User: The target is a RimI-like ribosomal protein S18 acetylase from Bacillales: MEEVRIVNDLTDVDWEELQSLFHAVGWDRPSAEKLKIAFTSSYLVSLAYLDGKLIGCGRVISDGQFYGSIYDVIVHPLYQGNKIGKKVMDNILHKMSDIPFIHLTATHGKEGFYNKLGLRKHKTAMARYLDANKEKEYLE

The starting binder is a nanobody: QVQLVESGGGLVQPGGRLRLSCAASGFIESINSMQWYRQSPGTERELVAAIVLSNDYTDYGDSVKGRFTISRDNAKTTVYLEMNSLKPEDTATYYCSALDFDDRYWGRGTQVTVSS

The predicted pose of the binder on its target:
Amino acid sequence: MEEVRIVNDLTDVDWEELQSLFHAVGWDRPSAEKLKIAFTSSYLVSLAYLDGKLIGCGRVISDGQFYGSIYDVIVHPLYQGNKIGKKVMDNILHKMSDIPFIHLTATHGKEGFYNKLGLRKHKTAMARYLDANKEKEYLE
Amino acid sequence: QVQLVESGGGLVQPGGRLRLSCAASGFIESINSMQWYRQSPGTERELVAAIVLSNDYTDYGDSVKGRFTISRDNAKTTVYLEMNSLKPEDTATYYCSALDFDDRYWGRGTQVTVSS
Repeated sequence: MEEVRIVNDLTDVDWEELQSLFHAVGWDRPSAEKLKIAFTSSYLVSLAYLDGKLIGCGRVISDGQFYGSIYDVIVHPLYQGNKIGKKVMDNILHKMSDIPFIHLTATHGKEGFYNKLGLRKHKTAMARYLDANKEKEYLE
Repeated sequence: QVQLVESGGGLVQPGGRLRLSCAASGFIESINSMQWYRQSPGTERELVAAIVLSNDYTDYGDSVKGRFTISRDNAKTTVYLEMNSLKPEDTATYYCSALDFDDRYWGRGTQVTVSS
């Protein structure tokens, strides 16, 4: 069985396959075109492949100096439970090791995963959602 | 920790039917999907069926597609495997697995034997 391969560029990305990965974790809204724009605009991407299949990802928005925000840390549901999220995050955190502040918002149930990687709840984080359902779900 | 208890295994004739159950308990709030695997002596565990608990997305191993159906209860604490048109090659220990984002949990398994 081949090992999970991490790729940090977009050269060979199949954008419909990436969209399917988002669909598989229940994120139905993004079109392949919007995903291409978002990933192409990212400071860093981390893509996990197994046997040529895209099974996980993550991306960072950053100035490369002071701040980084991690988004879209996703593992295909059929490949979860195999430390792929950790491989993606280890790759991101290693490449961002000189950035003094890295931040993300966890979806429900992922807080423990991020805590094991050394991330802790931020006492003064502030956020806004245009989607009222997300506002009610995540904001106090 | 998550605990998984399988039930419903047994001896059945070719062409028969069985229904397996897997009850999850413990710290289950982080579980995103539940899966059935099987293993015959001398082989690796193979995926039989998977369900994503948030949206009921399902997938099946090629050898069982069209014959087996995975489902879950409304409370998302129990998953089922409906096994129809059973064949001798379906004989195996069937394991329930629960997956959070990065970690996997296993049950002890239940034996299914298809024999005339």

How does it sit on the target?

Advisor: It has no reliably predicted position. Every structure and binding outcome here is computed, and none is measured. Residues are numbered sequentially along each chain, not by an antibody scheme.

User: Is predicted binding better after Asp102Tyr, in the binder's CDR3 loop, or not?

Advisor: Not. It's worse. A small acidic side chain becomes a large aromatic one, but neither version settles on the target, so no contacts explain the drop. The starting design remains the running best.

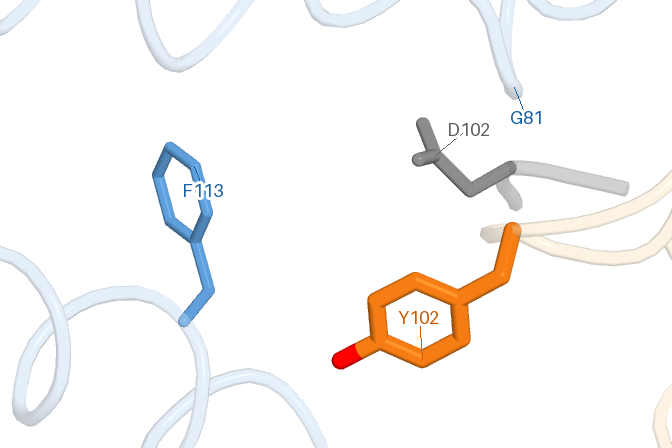
Asp102Tyr near target Gly81 and Phe113, with the old binder laid onto the new pose, the old side chain gray, the new one orange and target residues blue. Here and below, any dashes link polar atoms that lie close in one sampled model; a bond that most other predictions lack is treated as absent in the text.

User: With Leu99Asn, also in CDR3, would the binder be expected to hold on more firmly?

Advisor: Yes, more firmly. It now takes a definite position, with Asn99 against target Gln80 and Gly81. Asparagine is close to leucine in size but can form hydrogen bonds, which probably suits this loop's exposed polar groups. This mutant becomes the running best.

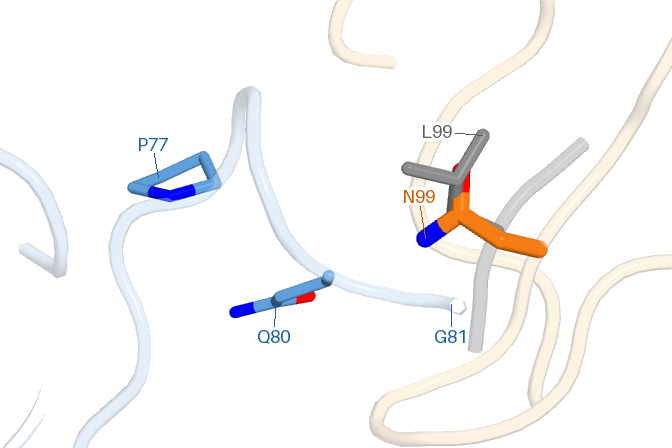
Leu99Asn beside target Pro77, Gln80 and Gly81.

User: Would Ser30Gly in CDR1, Asp59Ser in CDR2 and Phe101Val in CDR3 together leave it binding any differently?

Advisor: Yes, far more weakly in the prediction, with no dependable placement. In the running best, binder Ser30 grazes target Gly109, and binder Asp59 rests on target Leu78. Binder Phe101 sits in a pocket of target Val73, Val75, Gln80, Gly85, Lys110 and Phe113, its backbone hydrogen-bonded to that of Gly81. Valine may underfill the pocket, but the three swaps cannot be judged separately. None is kept.

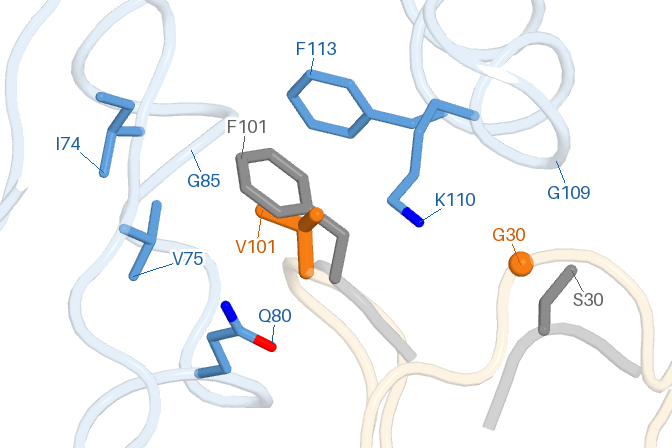
Phe101Val and Ser30Gly, with target Val75, Gln80, Gly109, Lys110 and Phe113.

User: Is this binder improved by Phe101Trp?

Advisor: It appears not; predicted binding worsens sharply. Tryptophan keeps the aromatic character and adds a second ring, yet the mutant has no clear position in place of phenylalanine's pocket fit. The contacts don't reveal why. The running best stands.

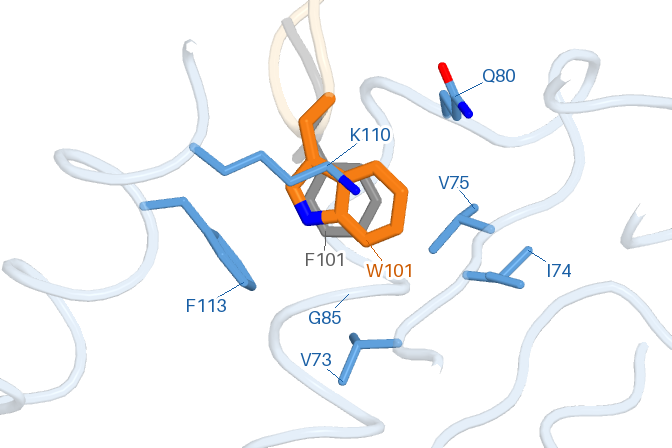
Phe101Trp among target Val73, Ile74, Val75, Lys110 and Phe113.

User: Say we put Asp102Glu into the binder. Gain, loss, or no real change?

Advisor: A predicted loss. Binder Asp102 hydrogen-bonds to the backbone of target Ile84, Gly85 and Lys86, where a helix begins. Glutamate keeps the latter two bonds and the backbone pairing with target Asn82 and Lys83, but loses the Ile84 bond and the packing against Lys86. Binder Phe101 also loses target Val73, and binder Asp103 loses its salt bridge to target Lys116. The charge is unchanged, so the extra length probably disturbs the fit. Asp102 stays.

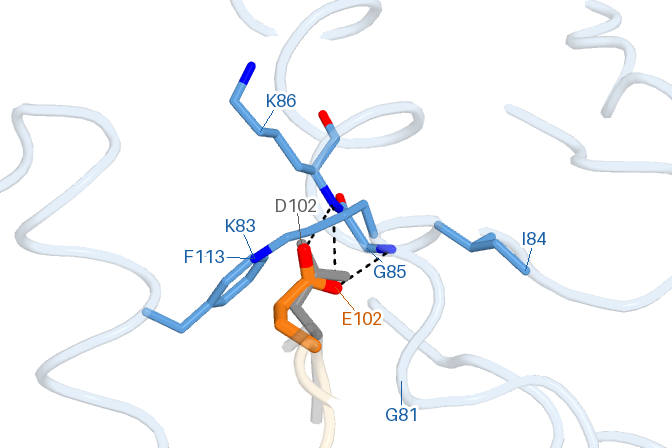
Asp102Glu beside target Lys83, Ile84, Gly85, Lys86 and Phe113.

User: Is binding better after Asn99Gln, Phe101Gln and Asp103Asn, all in CDR3, or not?

Advisor: Not. It's predicted to be far worse, and the binder's placement becomes uncertain. The swaps lengthen the side chain facing target Gln80 and Gly81, replace the pocket's aromatic ring with a polar amide, and remove the charge that pairs with target Lys83 and Lys116. Any of these could hurt, and all are dropped.

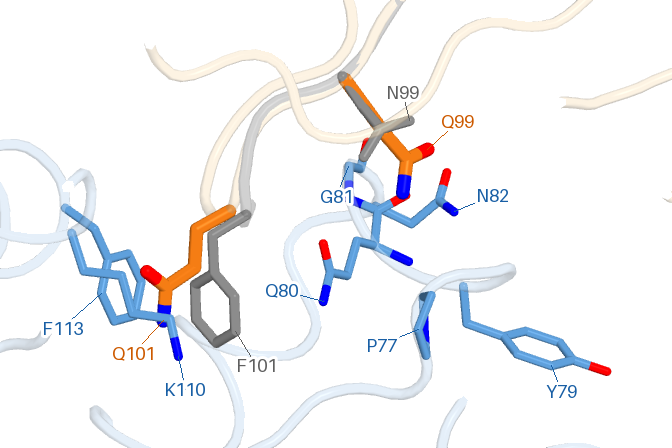
Phe101Gln and Asn99Gln laid onto the earlier design's pose, near target Pro77, Gln80, Gly81 and Phe113.

User: With Asn99Tyr, Asp102Val and Asp103Trp, would the binder hold on more firmly?

Advisor: No, much less firmly, by prediction, and no trustworthy arrangement emerges. Tyrosine adds bulk where asparagine meets target Gln80 and Gly81. Valine's side chain cannot hydrogen-bond to the target helix, and tryptophan cannot form salt bridges with the two lysines. Losing these polar groups plausibly matters, though no single swap is isolated. The running best is unchanged.

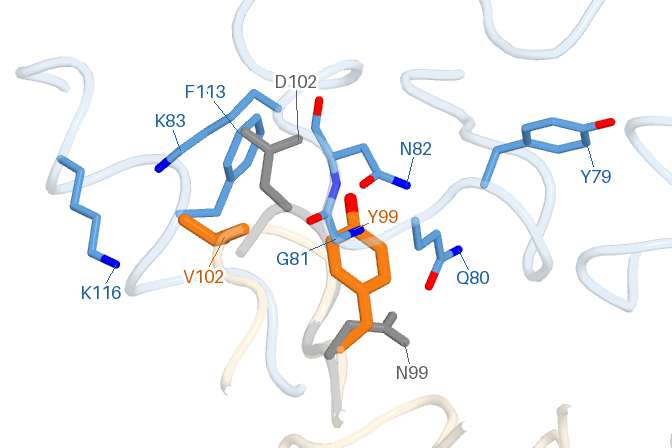
Asp102Val and Asn99Tyr laid onto the earlier design's pose, near target Gln80, Gly81, Lys83 and Phe113.

User: Would Asp100Thr in CDR3 leave it binding any differently from the running best?

Advisor: Yes, more weakly, as modelled. Binder Asp100 only brushes target Gln80 and Gly81, yet with neutral, branched threonine the binder has no settled position. Such light contact doesn't explain the decline. This mutant is set aside.

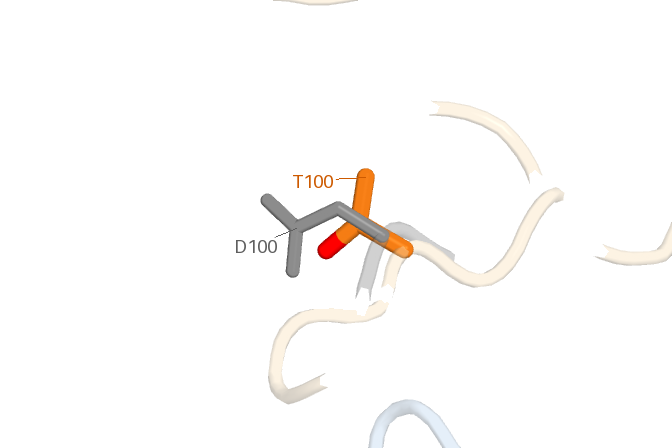
Asp100Thr, with no target residue close enough to be drawn.

User: Is this binder improved by Ser54Val in CDR2 together with Phe101Trp?

Advisor: It appears not; computed binding worsens greatly. Binder Ser54 has no steady target contact to lose, whereas Phe101 occupies the pocket, and the mutant cannot be placed reliably. Adding valine evidently doesn't rescue tryptophan in this sequence. The running best still carries only Leu99Asn.

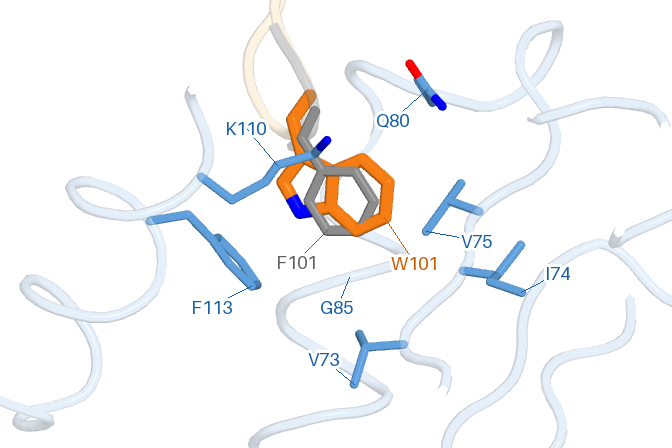
Phe101Trp with target Val73, Val75, Gln80, Lys110 and Phe113.

User: Say we combine Ser54Val, Asp100Thr and Phe101Trp. Gain, loss, or no real change?

Advisor: A large predicted gain. Binder Trp101 keeps all of phenylalanine's contacts and also reaches target Ile74. Binder Thr100 adds a second backbone-to-backbone hydrogen bond with target Gly81, and binder Val54 leans on target Val25 and Gly26.

The surroundings adjust too. In CDR1, Asn32 meets target Gln80, while Ser33 touches target Pro77 and bonds to its backbone. Binder Asp59 leaves target Leu78, binder Asn99 leaves target Gly81, and binder Asp102 loses its backbone bond to target Asn82.

Only Asp100Thr separates this mutant from the previous one, so it is decisive here despite hurting alone. Perhaps threonine favors a loop shape that suits tryptophan better than phenylalanine. Whether Val54 is needed is untested. All three swaps enter the running best.

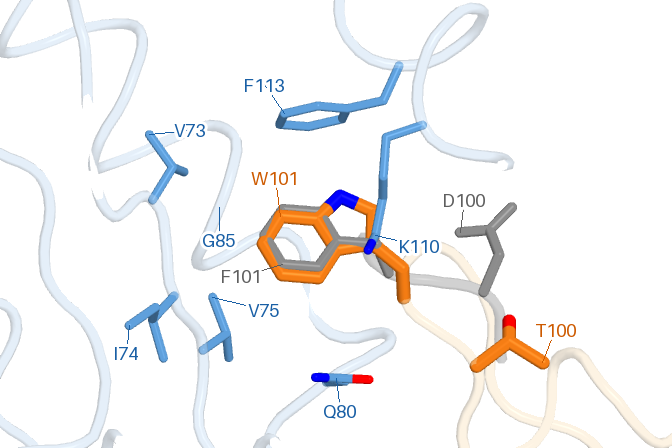
Phe101Trp and Asp100Thr, with target Val73, Ile74, Val75, Gln80 and Phe113.

User: Is binding better after Trp101Tyr, or not?

Advisor: Not. The prediction is far worse, with no well-defined complex. Tyrosine is aromatic, but it is smaller than tryptophan and ends in a hydroxyl, which may sit poorly by the hydrophobic target residues Val73, Ile74 and Val75. Trp101 stays.

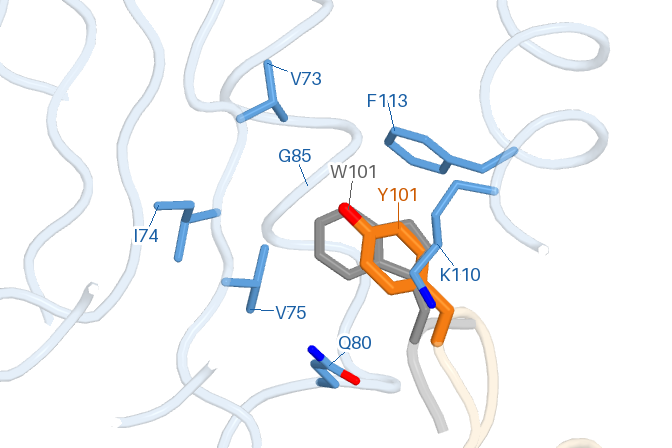
Trp101Tyr among target Val73, Ile74, Val75 and Phe113.

User: With Trp101Ala, would the binder hold on more firmly?

Advisor: No, it is expected to hold far less firmly, and its position is no longer clear. A methyl group cannot span the pocket from target Val73 to Phe113 as tryptophan does, so the likely cost is lost buried surface. The running best is retained.

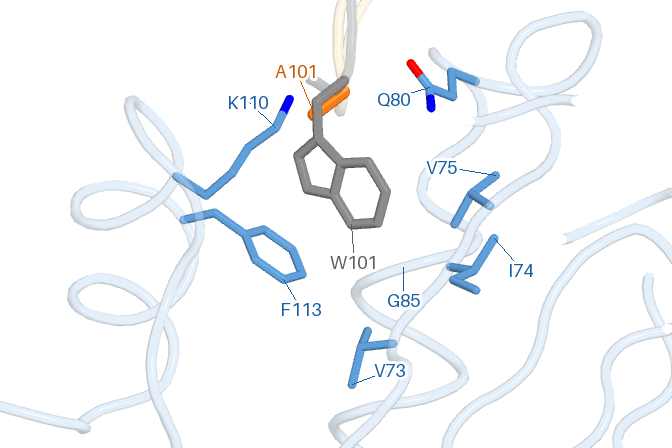
Trp101Ala with target Val73, Val75, Lys110 and Phe113.

User: Would Ser33Ala in CDR1 plus Arg104Leu in CDR3 leave it binding any differently?

Advisor: Yes, more strongly, according to the prediction. Binder Ala33 gives up serine's hydrogen bond to target Pro77 but still lies against Pro77 and Leu78. Binder Asn99 also loses its bond to Pro77 while gaining packing on both residues, and binder Gln35 now touches Leu78. Binder Leu104, like arginine before it, only skims target Gly81 and Asn82. Closer packing around the nonpolar proline and leucine may explain the gain, although neither swap is tested alone. Both are carried forward.

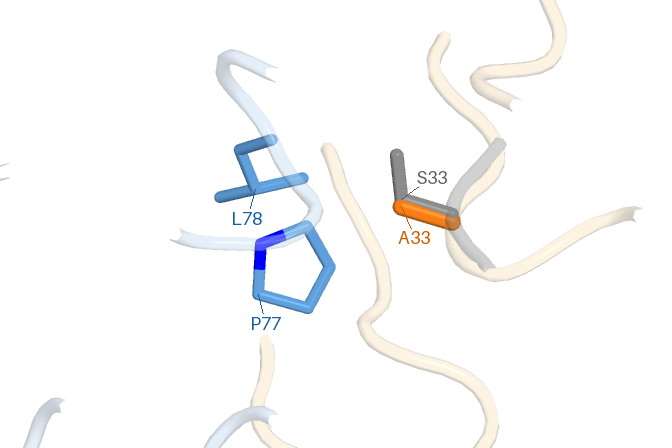
Ser33Ala beside target Pro77 and Leu78.

User: Is this binder improved by Asn99Phe?

Advisor: It appears not; modelled binding falls steeply, and the binder has no reliable placement. Asn99 nestles against target Pro77, Leu78 and Gln80, hydrogen-bonding to the backbone of the latter two. Phenylalanine's ring cannot make those bonds and probably crowds the loop. Asn99 stays.

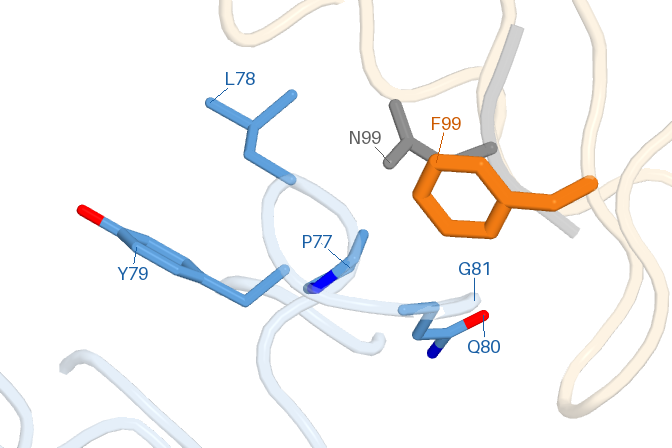
Asn99Phe with target Pro77, Leu78, Tyr79, Gln80 and Gly81.

User: Say we introduce Val52Ile in CDR2. Gain, loss, or no real change?

Advisor: No real change is predicted. Either side chain rests against target Pro77 and Leu78, so the extra carbon seems tolerated without adding a contact. The running best keeps valine.

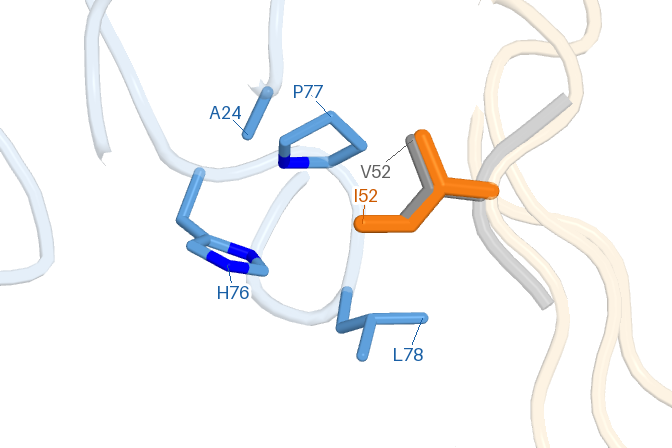
Val52Ile near target Ala24, His76, Pro77 and Leu78.

User: Which design comes out best overall?

Advisor: The one carrying Ser33Ala, Ser54Val, Leu99Asn, Asp100Thr, Phe101Trp and Arg104Leu: QVQLVESGGGLVQPGGRLRLSCAASGFIESINAMQWYRQSPGTERELVAAIVLVNDYTDYGDSVKGRFTISRDNAKTTVYLEMNSLKPEDTATYYCSANTWDDLYWGRGTQVTVSS

It is predicted to bind far better than the start, with a confidently modelled interface.

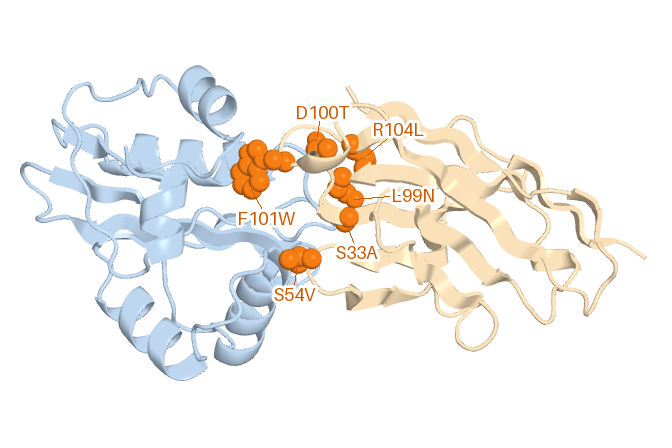
The whole final complex, with the target pale blue, the binder pale orange and side chains that differ from the start as orange spheres.

User: What does this target want from a binder?

Advisor: The predictions favor a filled pocket beside a closely held loop. At binder position 101 they favor tryptophan, lying among target Val73, Ile74, Val75, Gln80, Gly85, Lys110 and Phe113. Its advantage appears only alongside Thr100, with both backbones bonded to target Gly81, so these neighbors are best judged together.

Position 99 favors compact, polar asparagine, bonded to the backbone of target Leu78 and Gln80, while binder Asn32 also bonds to Gln80. Modest nonpolar side chains suit the target's Pro77 and Leu78 patch, which binder Ala33, Ala50 and Val52 cover with help from Gln35. Binder Val54 adds a contact with target Gly26.

The predictions argue against smaller or more polar replacements for Trp101, hydrophobic or bulky residues at 99, and lengthening Asp102. Removing the charge at binder Asp103 also warrants caution, though it is tried only alongside other swaps.